# Designing a nanobody against a bacterial NIPSNAP domain-containing protein

Target, a bacterial NIPSNAP domain-containing protein: MIAQLRTYTINKGMMDDWLKVFREDIVPLCRSMGIGVESAWVNDEGTQFTWIRTFEDAEDIERKEAAMYGSEWWDENVTMVRSHLAHREFTVVNPVEFE

Starting nanobody, numbered sequentially along the chain: QVQLVETGGGLVQPGGSLRLSCTASGFTSNLRIMNWVRQAPGKGLEWLSGITLILGYTYYADSVKGRFTISRDNAKNTLYLQMNSLQPDDTAVYFCAKGLRFFRVFDNPLEALDYWGQGTQVTVSS

A model of the two together, with the target as the first chain:
């Protein structure tokens, strides 16, 4: 298992609208492609949104992102999604086991 | 560090073909996409094509679809752009660049590019 830790800077005043898009559109889209959605967090200032999505390995990232970003939904909605986001960054992370 | 070096530019007649190469070194991850971008004289940057490094999915701008073919040789860490049916308006400096997932993730694919080569000149003229 491999994951992307993703952090978005949300445009001023748009966090509640973003959370609705995330819950109603992004999470179901990811899950329909077999992408795991682990957790999501908002910073105290309400300006950054952090979430983790999971894949089997690096090849699985390529396959599932090609399917998701090549989908009709994404093609029709990418501008709406990005209108909430000032900046996006991610890093690939590996799981650490603990109790 | 990622280092990108383009070769294969030159002078070609209209209707001709040319193959550009980009040799990469210092790759630290297969999670980025390799891209070709050009800048015509007095114009802005234009994204042309991208390829993913593991499964080799390819993407093209409408302006070059059907004429240009992106490919890679992972054993040689080399990216190629085969350019066919070249016309004078294809005259530009051509860059290879490495970046995040392109245009389907970003409205402007150029925003995702963080490593660039020096460029190679292509001139199409009779």
């Amino acid at each position: 298992m491999i994951a992307q830790l993703r952090t978005y800077t949300i445009n001023k005043g748009m966090m509640d609208d973003w959370l609705k898009v995330f819950r109603e559109d992004i999470v179901p889209l990811c899950r329909s492609m077999g992408i795991g959605v682990e957790s999501a967090w908002v910073n105290d200032e309400g300006t950054q949104f952090t979430w983790i999505r999971t894949f089997e390995d690096a090849e699985d990232i390529e396959r599932k992102e090609a399917a998701m970003y090549g989908s009709e939904w994404w093609d029709e909605n990418v501008t709406m999604v990005r209108s909430h986001l000032a900046h996006r960054e991610f890093t690939v992370v590996n799981p650490v086991e603990f109790e | 560090q990622v280092q990108l070096v383009e070769t294969g530019g030159g002078l070609v007649q209209p209707g001709g073909s040319l193959r550009l190469s980009c040799t990469a070194s210092g790759f630290t991850s297969n999670l980025r996409i390799m891209n070709w971008v050009r800048q015509a004289p007095g114009k802005g940057l234009e994204w042309l094509s991208g390829i993913t490094l593991i499964l080799g999915y390819t993407y093209y701008a409408d302006s070059v679809k059907g004429r240009f073919t992106i490919s890679r040789d992972n054993a040689k860490n080399t990216l190629y752009l085969q350019m066919n049916s070249l016309q004078p308006d294809d005259t530009a400096v051509y860059f290879c660049a490495k970046g995040l997932r392109f245009f389907r993730v970003f409205d402007n694919p150029l925003e995702a590019l963080d490593y660039w080569g020096q460029g190679t000149q292509v001139t199409v003229s009779s």

All structures and binding outcomes here are computed predictions, not measurements.

## 1. V105D

What happens when V105, which rests against target Y69 from the binder's CDR3 loop, becomes aspartate?

Predicted affinity rises, and V105D joins the baseline, the design on which later mutations build. The aspartate stays against Y69 and hydrogen-bonds to it, adding a salt bridge to target R6 and a backbone hydrogen bond to target R88. These polar partners probably outweigh repulsion from nearby target E65.

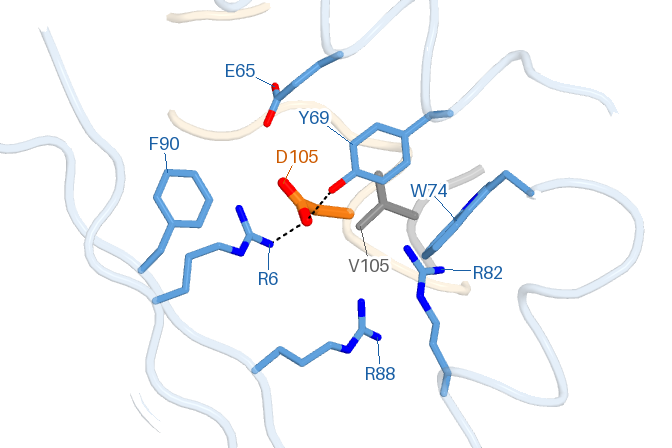
V105D near target R6, E65, Y69 and R88, with the old side chain gray, the new one orange and target residues blue. Dashes in these pictures mark polar contacts in a single prediction; the text counts only contacts that most of the models share.

## 2. G56T/R101V

Binder G56 grazes target E62, while R101 lies against target F90 near the similarly charged R6. What does G56T/R101V do?

Predicted affinity holds about steady, and neither mutation is kept. T56 remains peripheral, and V101 preserves the F90 contact. Removing the positive charge near R6 brings no evident gain in this pairing.

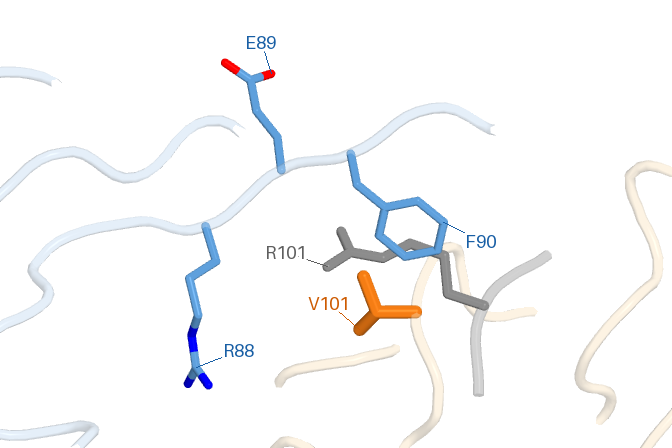
R101V beside target R88, E89 and F90.

## 3. F102R

How does arginine fare in place of binder F102, whose ring contacts target E65 and Y69?

F102R is predicted to diminish binding, so phenylalanine stays. The arginine reaches the same residues and even forms a salt bridge with E65. That charge pair may not repay the loss of an aromatic ring and the cost of drawing arginine out of water.

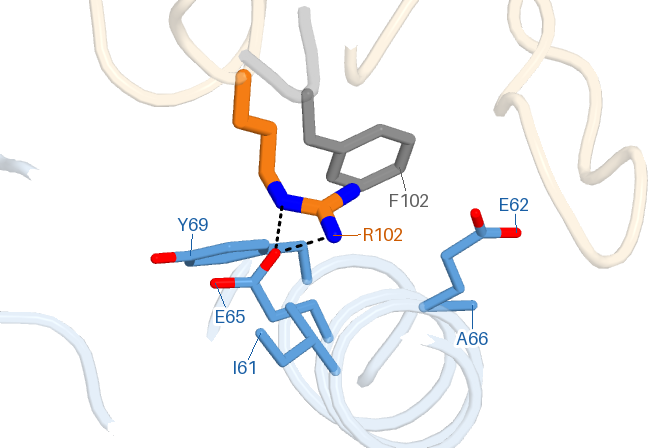
F102R among target I61, E62, E65, A66 and Y69.

## 4. R32G

In the binder's CDR1, R32 only brushes target A58, E62 and V92. What if it becomes glycine?

By the model, this variant is more likely to bind, and R32G enters the baseline. Glycine itself makes little contact, but neighboring binder L31 settles against target A58 and V92, as it did in the starting design. Removing a long side chain plausibly gives the loop room to seat that leucine.

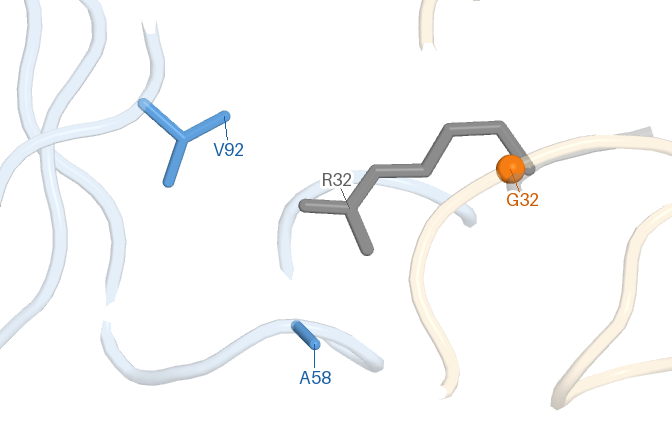
R32G with target A58 and V92.

## 5. T52V

In the binder's CDR2, T52 touches target E62 and hydrogen-bonds to it. What follows from a change to valine?

Predicted affinity falls sharply, and T52 is retained. The model cannot place this variant reliably, so its contacts are unknown. Valine has nearly threonine's shape but carries a methyl in place of the hydroxyl, which suggests that the hydrogen bond to E62 is a key anchor.

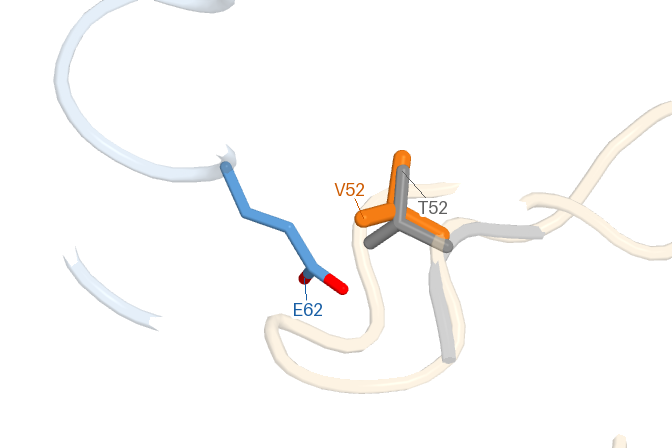
T52V beside target E62, with the variant laid onto the earlier design's pose.

## 6. L53G/I54V

Binder L53 and I54 hydrogen-bond to target E62 through their backbones, and I54 also lies against target A58, E59 and E62. How does L53G/I54V compare?

The pair lowers predicted affinity and is set aside. The same contacts persist, so they do not explain the result. Glycine may loosen the loop, or valine may fit less snugly, but this round cannot separate the two.

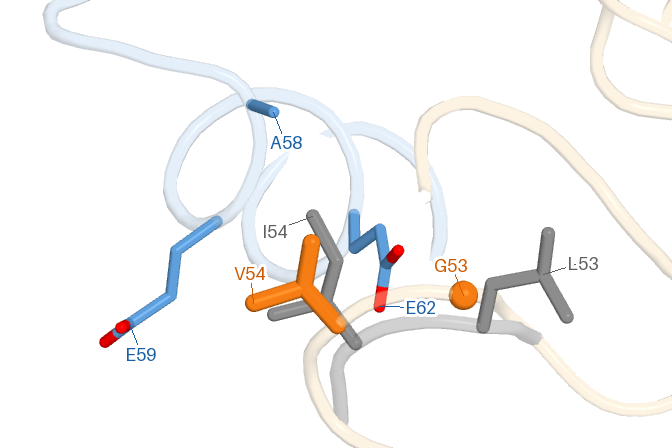
L53G/I54V near target A58, E59 and E62.

## 7. D105F

What does phenylalanine do in place of binder D105, which has polar links to target R6, Y69 and R88?

The model rates D105F less likely to bind, and the baseline keeps aspartate. The ring nestles against target Y69 and W74, but the position's salt bridge and hydrogen bonds disappear. With both valine and phenylalanine trailing aspartate, this site appears to reward polar pairing over hydrophobic contact.

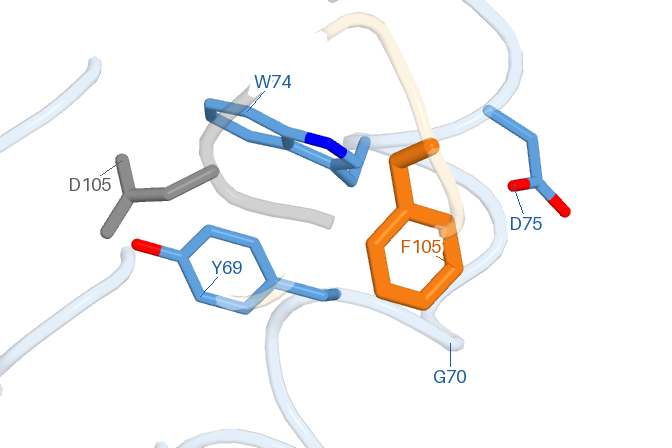
D105F near target Y69, G70, W74 and D75, with the old binder laid onto the new pose.

## 8. F106P

Binder F106 makes only glancing contact with target R82 and R88. What is the effect of proline here?

Predicted binding is essentially unchanged, so F106 remains. Proline just skims R82, while binder D105 gains a salt bridge to R88. The ring at 106 seems to contribute little in this baseline.

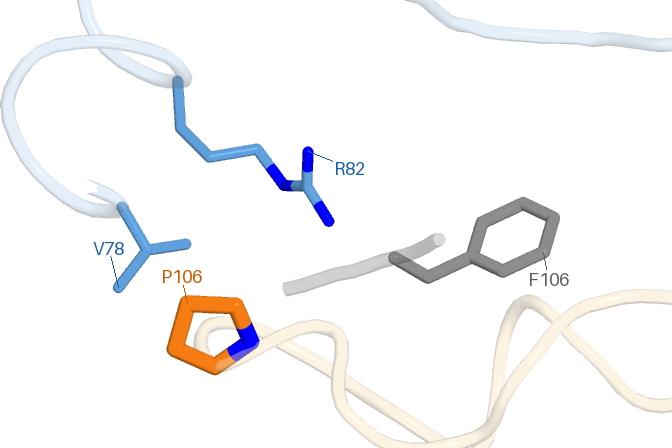
F106P near target V78 and R82, with the old binder laid onto the new pose.

## 9. N30S/L55V

Binder N30 scarcely reaches target A58 and E62, whereas L55 leans on target E59, E62 and R63. What comes of N30S/L55V?

The variant is predicted to bind about as well as the baseline, which stands. S30 has no lasting target contact. V55 loses its packing against E62 but still meets E59 and R63. It also keeps the backbone hydrogen bond to E62, which may matter more than side-chain length.

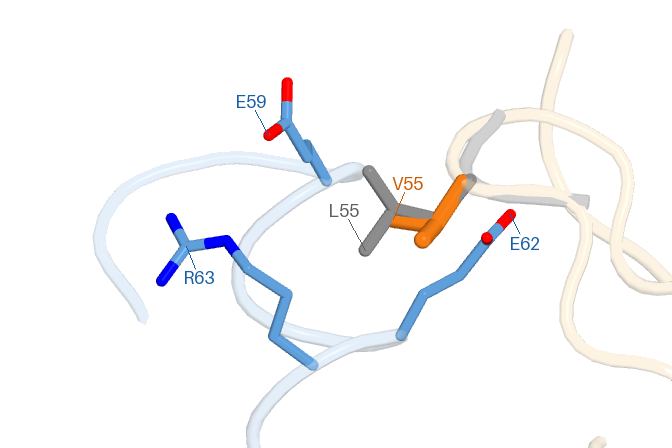
L55V with target E59, E62 and R63.

## 10. R101D

What if binder R101, resting against target F90, has its charge reversed by R101D?

Predicted affinity hardly moves, and the mutation is not adopted. Aspartate keeps the F90 contact and forms salt bridges with target R6 and R88. Elsewhere, binder F102 loses contact with target E65, and the backbone of binder R104 switches partners from target R82 to W74. Gains and losses across the loop may cancel.

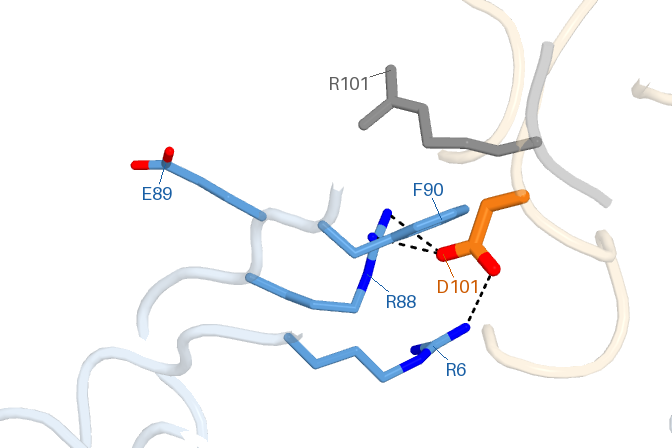
R101D among target R6, R88, E89 and F90.

## 11. L55V

How does L55V behave alone, shortening the binder leucine that contacts target E59, E62 and R63?

It makes no clear difference to predicted binding, and leucine stays. Valine touches E62 and R63 and retains the backbone hydrogen bond to E62. Together with round 9, this suggests that either hydrophobic side chain serves while the backbone remains in place.

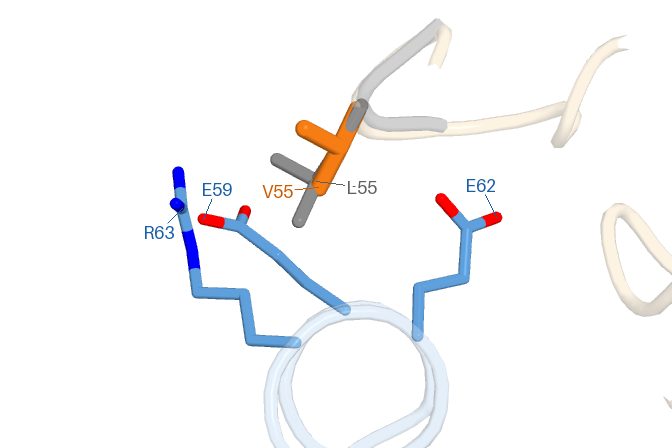
L55V beside target E59, E62 and R63.

## 12. L53H/R101H

Binder L53 meets target E62 through its backbone, and R101 lies on target F90. What happens when both become histidine?

L53H/R101H is predicted to boost binding, and both mutations join the baseline. H53 keeps the same backbone bond. H101 hydrogen-bonds to the backbone of target F90 and sits against F90 and T91. Binder D105 gains a salt bridge to target R53, and the backbones of binder D105 and F106 now bond to target R82. The contacts hint that H101 seats CDR3 better along the target's strand, but neither mutation is tested alone, so the credit belongs to the pair.

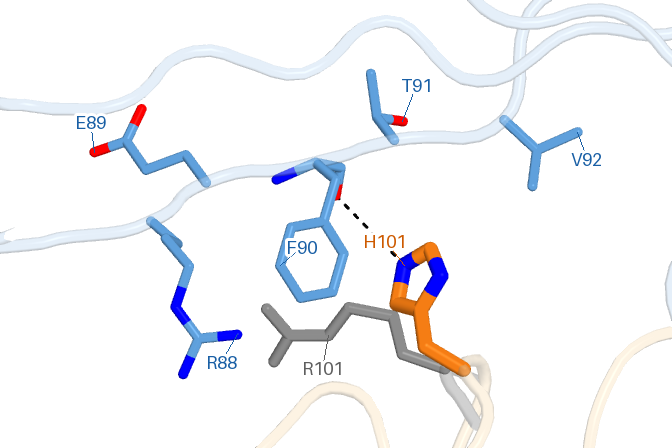
R101H along target R88, E89, F90, T91 and V92.

## 13. G32Y

Binder G32 has only faint contact with target E62. How does tyrosine fare there?

Predicted affinity falls, and glycine is kept. Tyrosine engages E62 no more closely. Binder L31 trades target V92 for I61, while binder H101 gives up its F90 backbone bond and T91 contact and bonds to target Q4. Bulk at 32 seems to displace neighboring residues, consistent with arginine also trailing glycine.

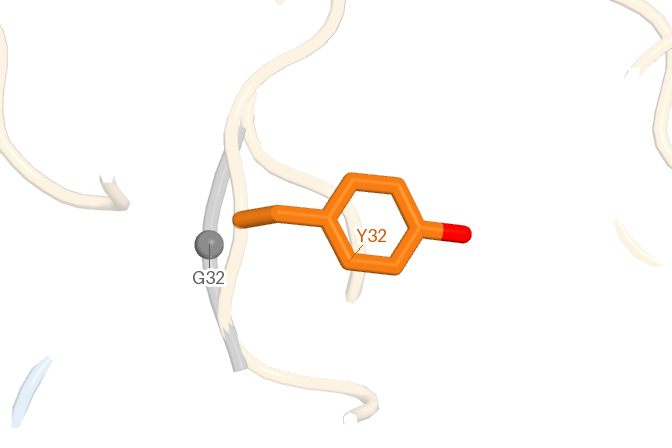
G32Y, with no target residue close enough to be drawn.

## 14. G32F/F102Y

With binder G32 skimming target E62 and F102 against target E65 and Y69, what does G32F/F102Y bring?

This variant is less likely to bind, by the model, and is dropped. Y102 leaves E65 and Y69 for target F90. F32 stays marginal, and binder L31 and H101 shift just as in round 13. That repetition points to bulk at 32, although Y102 may add a cost of its own.

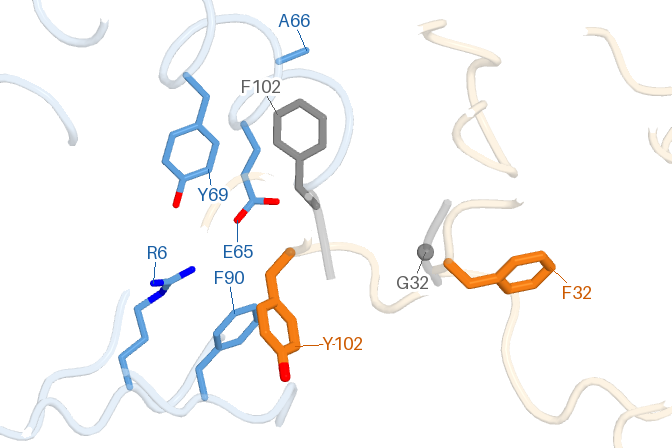
G32F/F102Y with target R6, E65, A66, Y69 and F90.

## 15. H53A/R104G

Binder H53 bonds to target E62 through its backbone. R104 lies along target Y69, hydrogen-bonds to that residue's backbone and forms a salt bridge with target D75. What results from H53A/R104G?

The pair is predicted to diminish binding, leaving the baseline as it is. A53 keeps its backbone bond, while G104 retains only a backbone bond to target R82. Losing the arginine's contacts is a likely cause, though a contribution from H53A cannot be excluded.

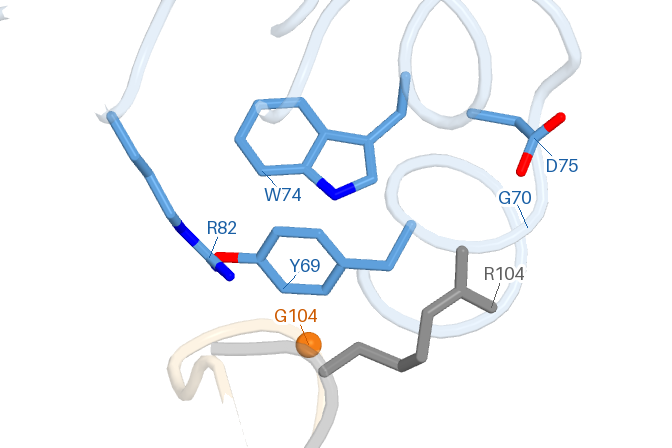
R104G near target Y69, G70, W74, D75 and R82.

## 16. R104K/D107S

Binder R104 engages target Y69, D75 and R82, and D107 forms salt bridges with target R82 and R88. How does R104K/D107S fare?

Predicted affinity falls steeply, and neither mutation is carried forward. Lysine preserves the D75 salt bridge and Y69 packing but lacks the bond to Y69's backbone. Serine loses the salt bridges at 107, and binder D105 loses its link to target R53. Weaker pairing with the target's arginines probably matters, but the effect of D107S is not isolated.

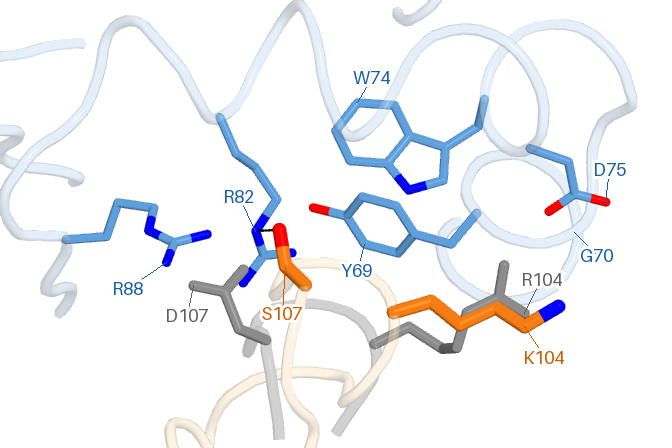
R104K/D107S with target Y69, W74, D75, R82 and R88.

## 17. R104W

What happens when tryptophan alone replaces binder R104, the partner of target Y69, D75 and R82?

Binding is predicted to weaken, so arginine stays. Tryptophan still rests on Y69 and keeps the backbone bond to R82, but it loses the D75 salt bridge and the bond to Y69's backbone. Binder H101 and D105 also lose contacts. Packing alone apparently cannot replace arginine's charge and hydrogen bonding.

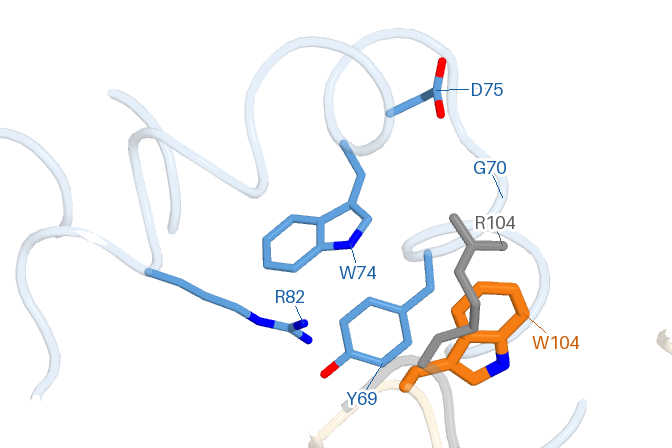
R104W among target Y69, G70, W74, D75 and R82.

## What does this target want from a binder?

The best design is the baseline from round 12, carrying R32G/L53H/R101H/V105D. It is predicted to bind far better than the start, with a confidently modelled interface.

Final sequence: QVQLVETGGGLVQPGGSLRLSCTASGFTSNLGIMNWVRQAPGKGLEWLSGITHILGYTYYADSVKGRFTISRDNAKNTLYLQMNSLQPDDTAVYFCAKGLHFFRDFDNPLEALDYWGQGTQVTVSS

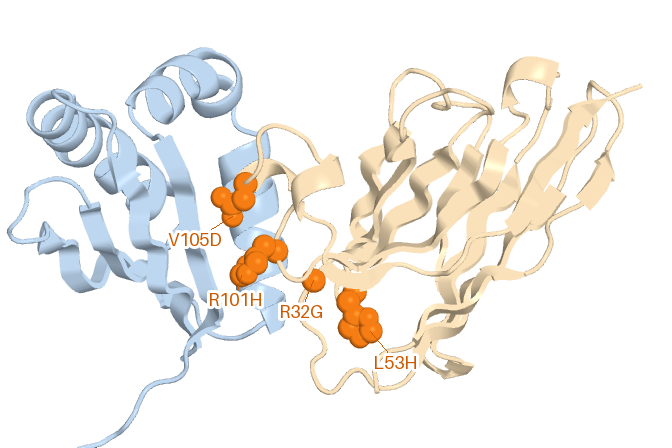
The whole final complex, with the target pale blue, the binder pale orange and side chains that differ from the start as orange spheres.

The predictions favor a CDR2 that surrounds target E62 with hydrogen bonds, from the hydroxyl of binder T52 and the backbone of positions 53 to 55. In CDR1, they favor glycine at 32, with L31 lying against target A58 and V92.

In CDR3, they favor charges matched to their surroundings: binder D105 toward target R6 and R53, D107 toward target R82 and R88, and R104 toward target D75. Binder F102 supplies an aromatic ring against target E65 and Y69. H101 follows the target strand at F90 and T91, though its benefit is seen only together with H53.

The changes to avoid are removing the hydroxyl at binder position 52, adding bulk at 32, placing arginine at 102, and exchanging the charges at 104 or 105 for hydrophobic groups. D107 is also best preserved, on the evidence of a paired mutation. Positions 55 and 106 tolerate the substitutions tried. Finally, as F102R and R101D show, a new salt bridge does not by itself guarantee higher predicted affinity.